The target is a bacterial RloB-like protein: MPEKRHFKTRKRVSGVRDPKLIIIAAEGARTERTYFEDMASPGYFYNPRIHVEVLERDATHSAPEAVLQSLDEFYRQYQLKEQDELWLVLDTDRWGTAKLAGIATLCYQKGYLMAASNPCFELWLLLHLRSLDGYSVETLDDFRINRKTGDRTRLERELLALLGEYNKAAPKTEAFLPHVGVAIERARALDIHSEDRWPQDLGTRVYLLAEHIMEREPRVV

The starting design is a 93-residue minibinder: MSLEEEEERYYEEAHQFFQGLRQQARALAEALGGTPELKAAAKRIVEEINRREDAVILASAEVFDAIFEREERKNPGSMSLFARLRLGLRPDR

Here is the predicted structure of the unmutated complex.
């Protein structure tokens, strides 16, 4: 584009405005995509003034830097308006503090929003079903470690136990999305140091992204 | 130790230093009674610490970028992960 960096409003129909863009790049390939696409659908929290776009990932790269690169590529292809948002969604359990700190600084520099989950996105999903108050100290420590045994992490096993099924490649979002309001409250209660750039203990910042998607009057069918 | 490993260690150490400052601000608010006003003040201090951390890391990155660009000319493929991410924002793409 010439000298302007903002998204140009393309003329289409008189009186039609371009929606606010919420662009999401997620570390996970299918779980997060399915969740956010369904959340923004007419069955749940569709808002014609907001367009939620979950960026396609290169299946060969899963590192946080690859997710950041997809936001950079989108940003270079479009002139975004000031109200538009680019979100990086990632898990803390895959990366060391050095990578998280560097990525957080890059997000600050680039004006991207970071929604990290400690240890991973499945904690956000669990909060749709239960608060952490009902778990023993030993179980909460197991969640912090989130050890993979066979095909499943500890949090994936908890979701399986509560729901009777859980397939991260094709999650059934009807188990979660009716409860997003209570998940937000539970996540906010866990986020006792909300000014930290990411949760240093069990917690998730995905609730902030969810609130931004739901900001306008959603059209629930 | 590679330059990439040295840069990563620097960011880790910087994070730990600034995390210590954030924890100190919160501890002060609690020691003075932990009122909503004091917690709001601690939040503002933490937000300033975050801005300072970002500024220090970005300034440090300029030094690492200069070193890695020099080393990349001598030894192609030596550029660090963070240097490559920073250059990905360059409009030469």
């Amino acid at each position: 584009m010439p000298e302007k960096r903002h998204f140009k409003t393309r003329k289409r129909v008189s009186g039609v405005r371009d929606p606010k863009l919420i662009i999401i790049a997620a570390e996970g390939a299918r779980t997060e995509r399915t969740y956010f696409e369904d959340m923004a659908s007419p069955g749940y929290f569709y808002n014609p003034r907001i367009h939620v776009e979950v960026l396609e990932r290169d299946a060969t790269h899963s590192a946080p830097e690859a997710v950041l690169q997809s936001l950079d590529e989108f940003y270079r292809q479009y002139q975004l308006k000031e109200q538009d948002e680019l979100w990086l969604v990632l898990d803390t359990d895959r990366w060391g503090t050095a990578k998280l700190a560097g990525i957080a600084t890059l997000c600050y520099q680039k004006g991207y929003l970071m929604a990290a989950s400690n240890p991973c996105f499945e904690l956000w999903l669990l909060l749709h079903l239960r608060s952490l108050d009902g778990y023993s100290v030993e179980t909460l420590d197991d969640f912090r470690i989130n050890r993979k045994t066979g095909d499943r992490t500890r949090l994936e096993r908890e979701l399986l136990a509560l729901l009777g099924e859980y397939n991260k490649a094709a999650p059934k979002t009807e188990a979660f999305l009716p409860h997003v309001g209570v998940a937000i409250e539970r996540a906010r209660a866990l986020d006792i140091h909300s000014e930290d750039r990411w949760p240093q203990d069990l917690g998730t910042r995905v609730y902030l992204l969810a609130e931004h998607i739901m900001e306008r009057e959603p059209r629930v069918v | 130790m590679s330059l990439e490993e040295e840069e990563e260690r620097y960011y880790e150490e910087a994070h730990q230093f600034f995390q210590g400052l954030r924890q100190q601000a919160r501890a002060l608010a609690e020691a003075l009674g932990g009122t909503p006003e004091l917690k709001a003040a601690a939040k503002r201090i933490v937000e300033e610490i975050n801005r300072r951390e970002d500024a220090v890391i970005l300034a440090s990155a300029e030094v690492f970028d200069a070193i890695f660009e020099r080393e990349e000319r001598k030894n192609p493929g030596s550029m660090s992960l963070f240097a490559r991410l920073r250059l990905g924002l360059r409009p030469d793409r």

All structures and effects on binding described here are computed predictions, not measurements.

What does F82->P + R93->K do to the starting binder? Predicted binding is essentially unchanged, so the starting design remains the current lead. Proline in helix 3 gives up the phenylalanine's packing against target G102 and L106, while position 93 has no stable contact either way. The binder shifts and its E8 forms a salt bridge with target K99, which may offset the lost packing.

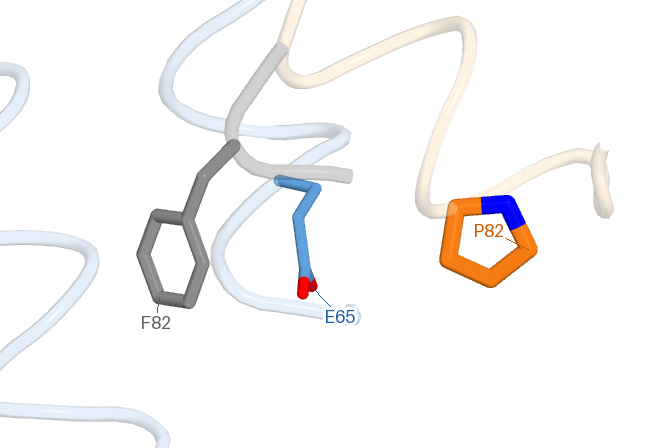
F82->P near target E65, with the old binder overlaid on the new pose; old side chains are gray, new ones orange and target residues blue. Throughout, dashed lines are the polar contacts of just the one model drawn; only those that persist from model to model count as bonds in the text.

How does E53->R + L89->R fare? Predicted binding is reduced, and the mutant cannot be placed reliably. Binder E53 had a salt bridge with target R197, and L89 lay against target D72 and K110. Arginine at 53 would turn an attraction into a repulsion, a plausible cause, though either replacement could contribute.

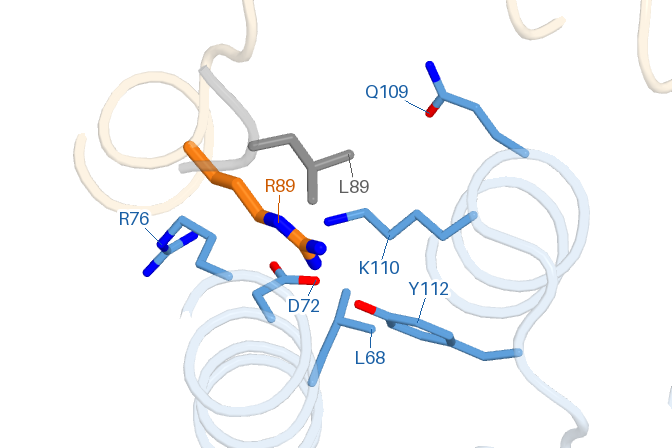
L89->R overlaid on the earlier pose, near target D72, R76 and K110.

What about H15->Y + V46->A? The modelled interface improves, and this mutant becomes the current lead. In helix 1, tyrosine keeps the histidine's contacts with target T97, A101 and W198, reaches R197 and hydrogen bonds to Q200. Alanine in helix 2 rests against target E195, as valine did. The longer, hydroxyl-tipped ring seems the likelier source of the gain, but the two replacements arrive together.

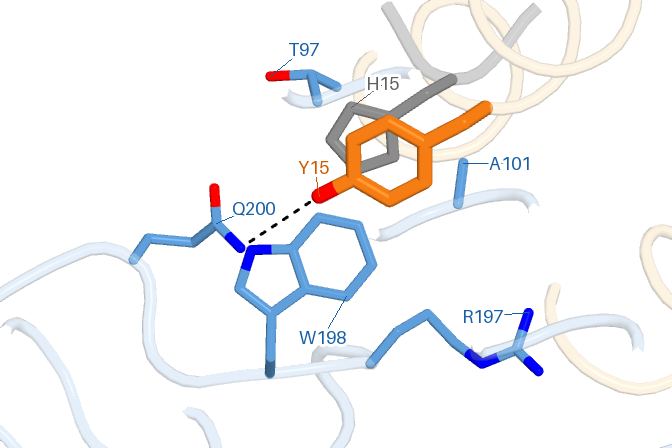
H15->Y among target T97, A101, R197, W198 and Q200.

What happens with R22->Q + R26->D? The result is a large predicted loss, with no dependable pose. Binder R26 lay against target H193 and formed salt bridges with E195 and D196, an acidic pair that would probably repel aspartate. Glutamine at 22 removes a positive charge near target R197, but any relief is not enough.

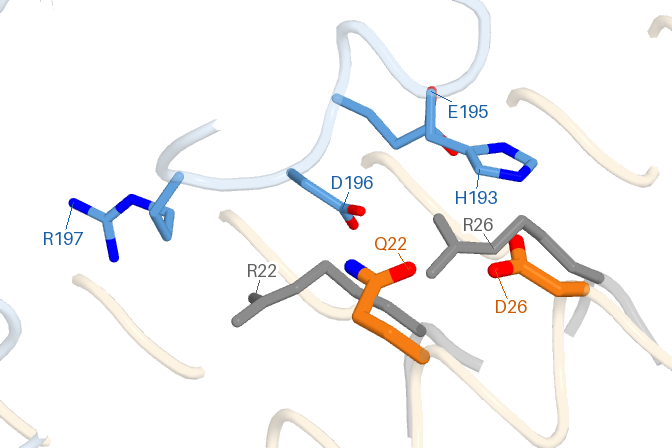
R22->Q + R26->D overlaid on the earlier pose, beside target H193, E195, D196 and R197.

How does Q19->S + R26->H compare with the current lead? Predicted binding falls sharply, and the binder's position becomes uncertain. Binder Q19 had a hydrogen bond to target D196, so both original residues engaged the same acidic loop. Serine may be too short to reach it, and histidine lacks arginine's length and dependable charge.

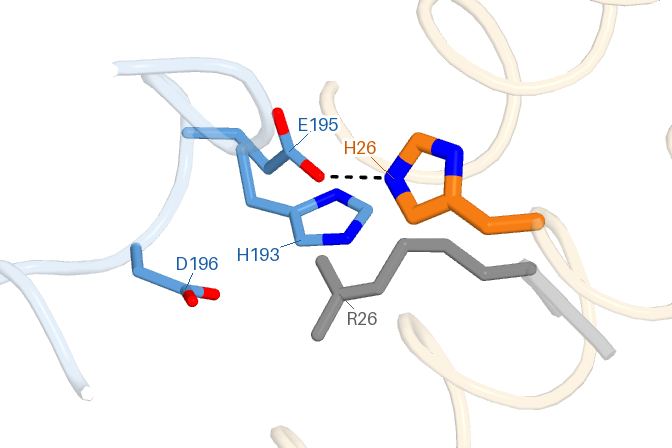
R26->H beside target H193, E195 and D196.

What comes of L81->E + F82->I in helix 3? Predicted binding stays about level, and the current lead stands. Position 81 loses its contact with target E65, while isoleucine at 82 meets E65 in place of G102 and L106. Binder K43 also gains a hydrogen bond to target S194. This stretch of helix 3 appears able to trade contacts at little cost.

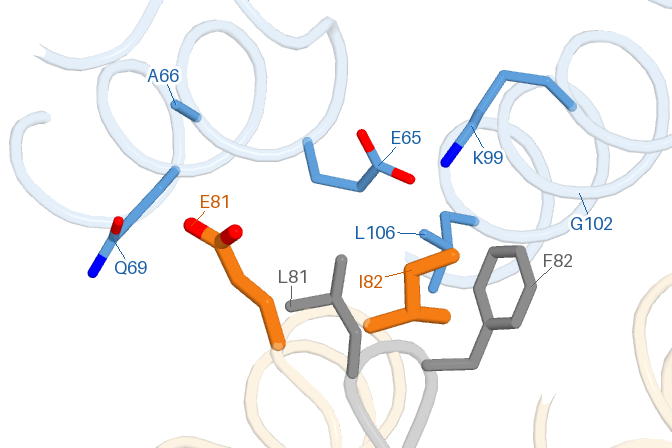
L81->E + F82->I with target residues including E65, G102 and L106.

What if helix 2 carries N50->M + E53->G + D54->N + I57->E? The modelled interface deteriorates severely, leaving no reliable pose. Binder N50 hydrogen bonded to the backbone of target E195, E53 and D54 paired with target R197, and I57 rested on target T105. The mutant removes that chemistry, and glycine may also loosen the helix, so no single replacement can be blamed.

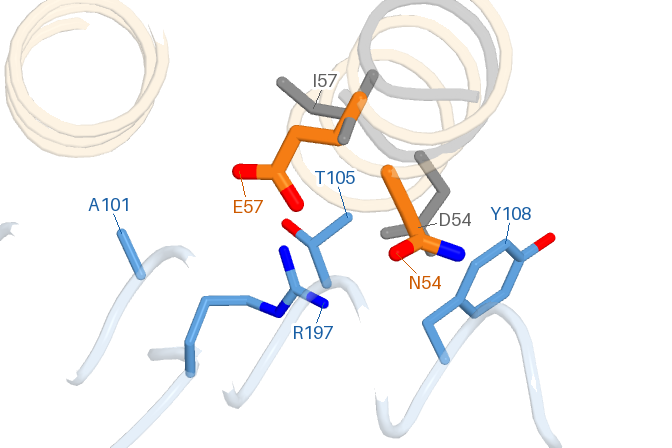
D54->N + I57->E overlaid on the earlier pose, near target A101, T105, Y108 and R197.

Where does K43->V + D54->Q leave the design? Predicted binding is reduced. Glutamine at 54 still lies against target Y108 but loses the salt bridge to R197. Position 43 only grazes the target before and after, which suggests that the missing negative charge at 54 matters more.

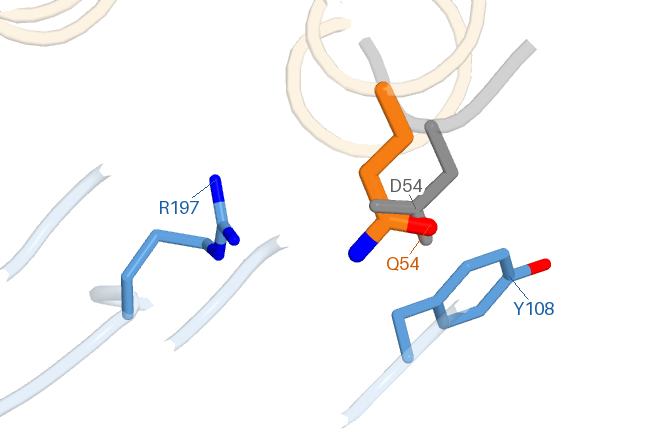
D54->Q beside target Y108 and R197.

What is the effect of R22->D + R26->E + E53->I + L81->I? It is a large predicted loss, and no trustworthy placement emerges. An acid at 22 might suit nearby target R197, but the mutant sacrifices the salt bridge from binder E53 to that arginine. It also puts a negative charge where R26 met target E195 and D196. Both are plausible causes.

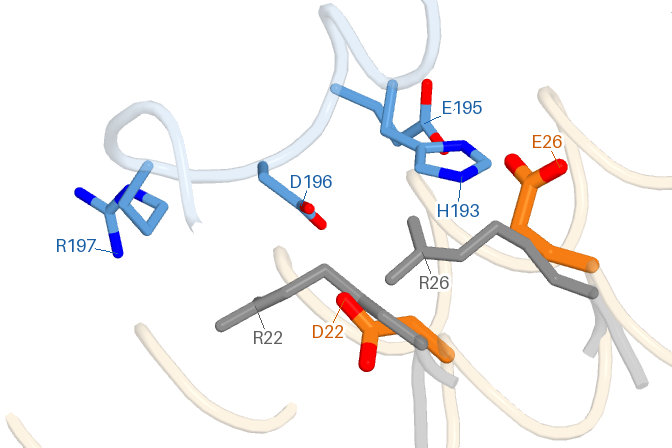
R22->D + R26->E overlaid on the earlier pose, near target H193, E195, D196 and R197.

And R26->E + I57->E? Predicted binding is greatly reduced, with the pose unresolved. Glutamate at 26 would face the target's acidic loop, while glutamate at 57 puts a charge where a hydrophobic side chain covered target T105. Either mismatch could be costly.

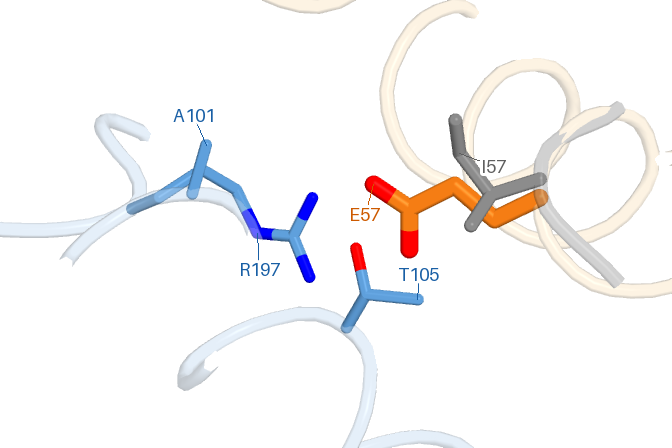
I57->E overlaid on the earlier pose, near target A101, T105 and R197.

How does the design respond to R26->D + K43->E? The modelled interface deteriorates sharply, and the binder has no convincing placement. Binder R26 paired with target E195 and D196, while K43 brushed target I192, S194 and E195. Reversing both charges probably sets acid against acid.

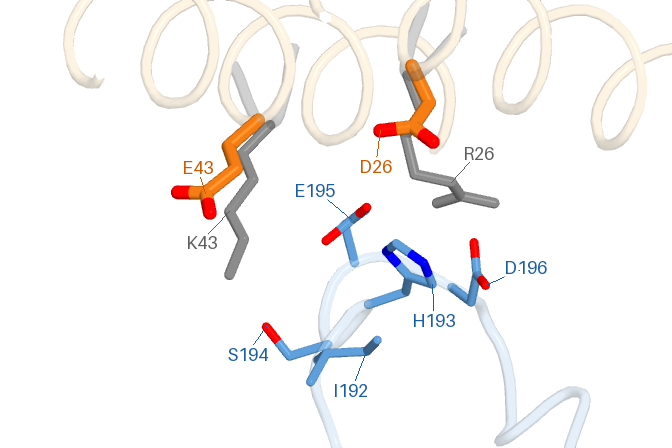
R26->D + K43->E overlaid on the earlier pose, along target I192 through D196.

What follows from E8->K + Y15->R? Predicted binding drops steeply, and the pose is uncertain. Arginine removes the ring that nestled among target T97, A101 and W198 and brings a positive charge toward R197. Lysine at 8 could likewise be unwelcome near target K99, though the original contact there was faint.

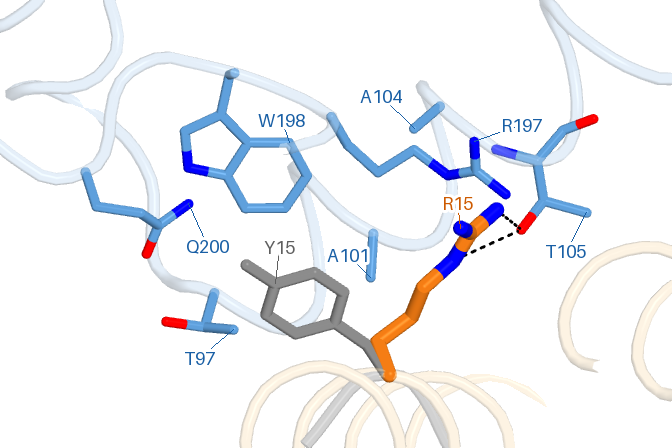
Y15->R among target residues including T97, A101, R197, W198 and Q200.

What does E47->R + E71->Q bring? A large predicted gain makes this mutant the current lead. Neither helix 2 position has a stable target contact before or after, so direct contacts do not explain it. The pose shifts, bringing binder Y11 against target A98, binder K43 into a salt bridge with target E195, and binder D54 into a hydrogen bond with target T105. A less negative binder surface may favor that arrangement.

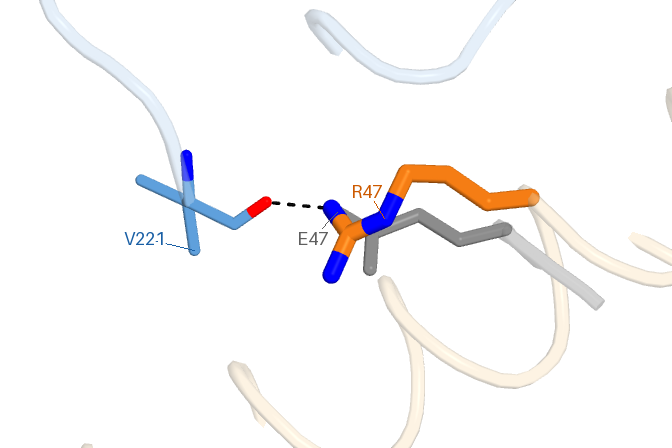
E47->R shown with target V221.

How does E48->A + I57->F + A66->R + E72->S turn out? Predicted binding is improved, and all four replacements join the current lead. Of these positions, only 57 steadily contacts the target, where phenylalanine keeps T105 and extends to A101. A broad ring plausibly covers these small target side chains better, although the other replacements may help indirectly.

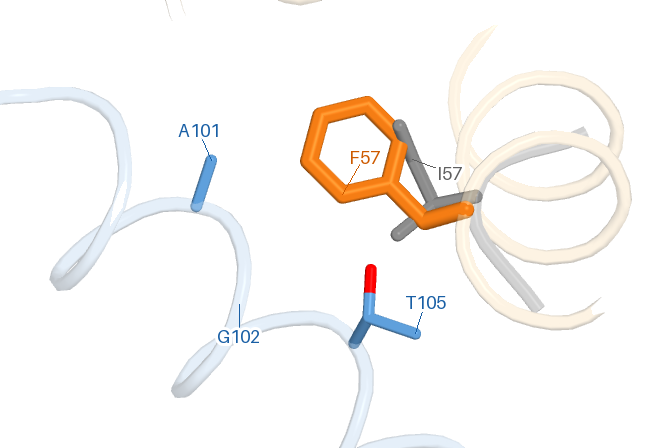
I57->F beside target A101, G102 and T105.

What about Y15->F + R22->Q? The modelled interface deteriorates. Phenylalanine preserves the packing with target T97, A101 and W198 but has no hydroxyl to bond with Q200. Glutamine at 22 loses the arginine's packing against target R197 and only skims E195 and D196. The hydroxyl probably matters, and binder R22 may be useful despite its like-charged neighbor.

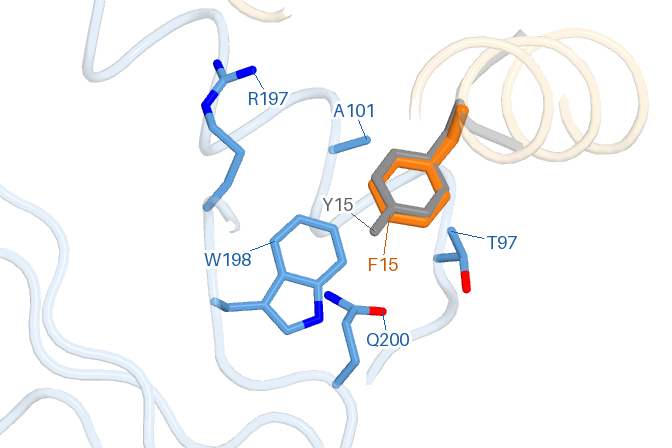
Y15->F among target T97, A101, R197, W198 and Q200.

What happens under E12->Y + Q16->S + R51->K + L81->K? There is a large predicted loss. Tyrosine at 12 adds contact with target A98, but positions 16 and 51 lose their faint contacts, and lysine at 81 abandons the leucine's packing on target A98 and K99. The binder shifts, losing the hydrogen bond from its D54 to target T105 and the packing of its Y11 and R22. New contacts, including a salt bridge from binder R22 to target D196, apparently fail to compensate.

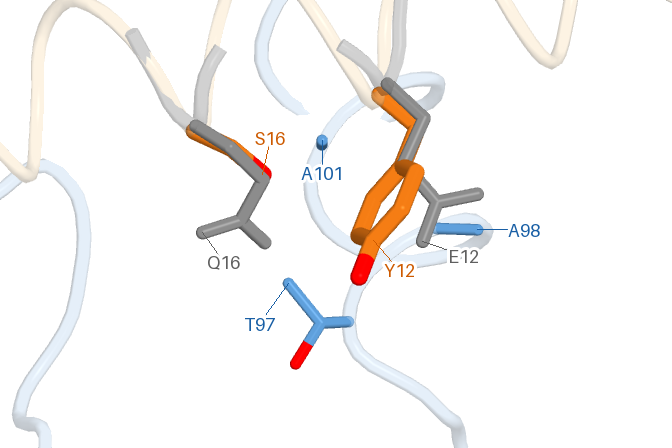
E12->Y + Q16->S near target T97, A98 and A101, with the old binder overlaid on the new pose.

How does L32->S + L87->R + G88->S + L89->R perform? Predicted binding is about the same, so the current lead stays. Position 87 gains a backbone hydrogen bond with target Q69, and arginine at 89 meets target Q69 and pairs with E73. Positions 32 and 88 make little or no contact. The new polar contacts may be too exposed or mobile to add much.

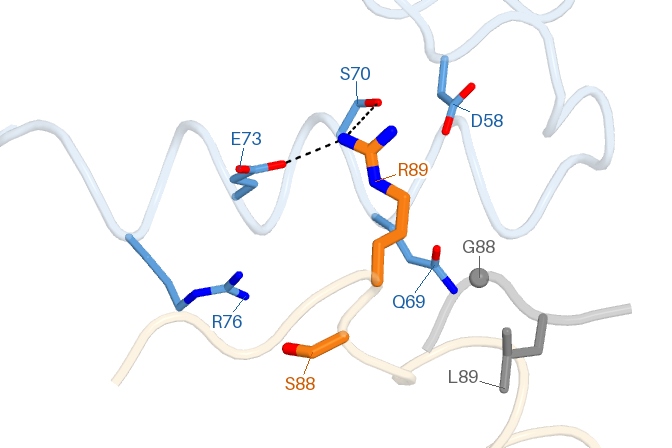
G88->S + L89->R near target Q69, E73 and R76, with the old binder overlaid on the new pose.

What does R86->V + L89->H do? It leaves predicted binding essentially unchanged and is not carried forward. Valine keeps contact with target L106 but loses the arginine's hydrogen bond to Q109, and position 89 gives up a glancing contact with target E65. Both lost interactions appear dispensable.

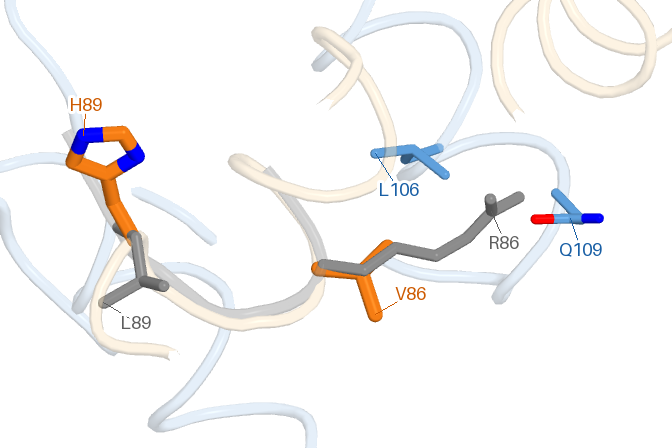
R86->V + L89->H with target L106 and Q109.

The best design overall carries H15->Y + V46->A + E47->R + E48->A + I57->F + A66->R + E71->Q + E72->S. Its interface is confidently modelled, and its predicted binding is greatly improved over the start.

Its sequence is: MSLEEEEERYYEEAYQFFQGLRQQARALAEALGGTPELKAAAKRIARAINRREDAVFLASAEVFDRIFERQSRKNPGSMSLFARLRLGLRPDR

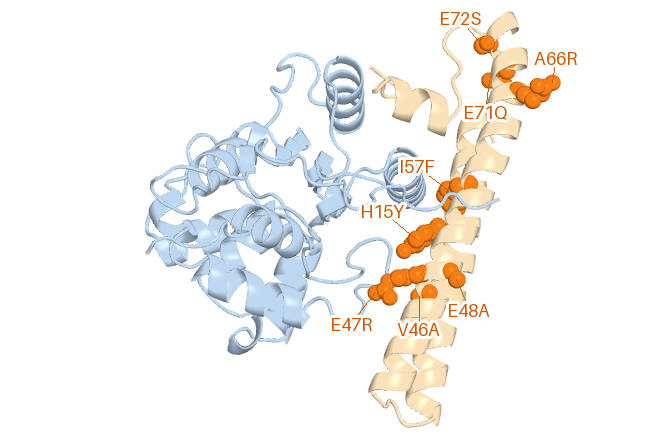
The whole final complex, with the target pale blue, the binder pale orange and side chains that differ from the start as orange spheres.

The predictions favor a binder that matches both charges of the target's loop from H193 to R197. That means arginine at binder position 26 facing target E195 and D196, and acids at 53 and 54 facing target R197, supported by hydrogen bonds from binder Q19 and N50. They also favor aromatic rings over the target's neighboring helix: tyrosine at 15, covering target T97 and A101 while reaching W198 and Q200, and phenylalanine at 57, covering target A101 and T105. Arginine at 47 and glutamine at 71 are favored as a pair, apparently through an indirect effect.

Binder position 82 and the stretch from 86 to 89 look more tolerant. The changes to avoid are those that accompany predicted losses: replacing R26, removing the negative charge at 53 or 54, putting an acid at 57, or giving up the ring or hydroxyl of Y15.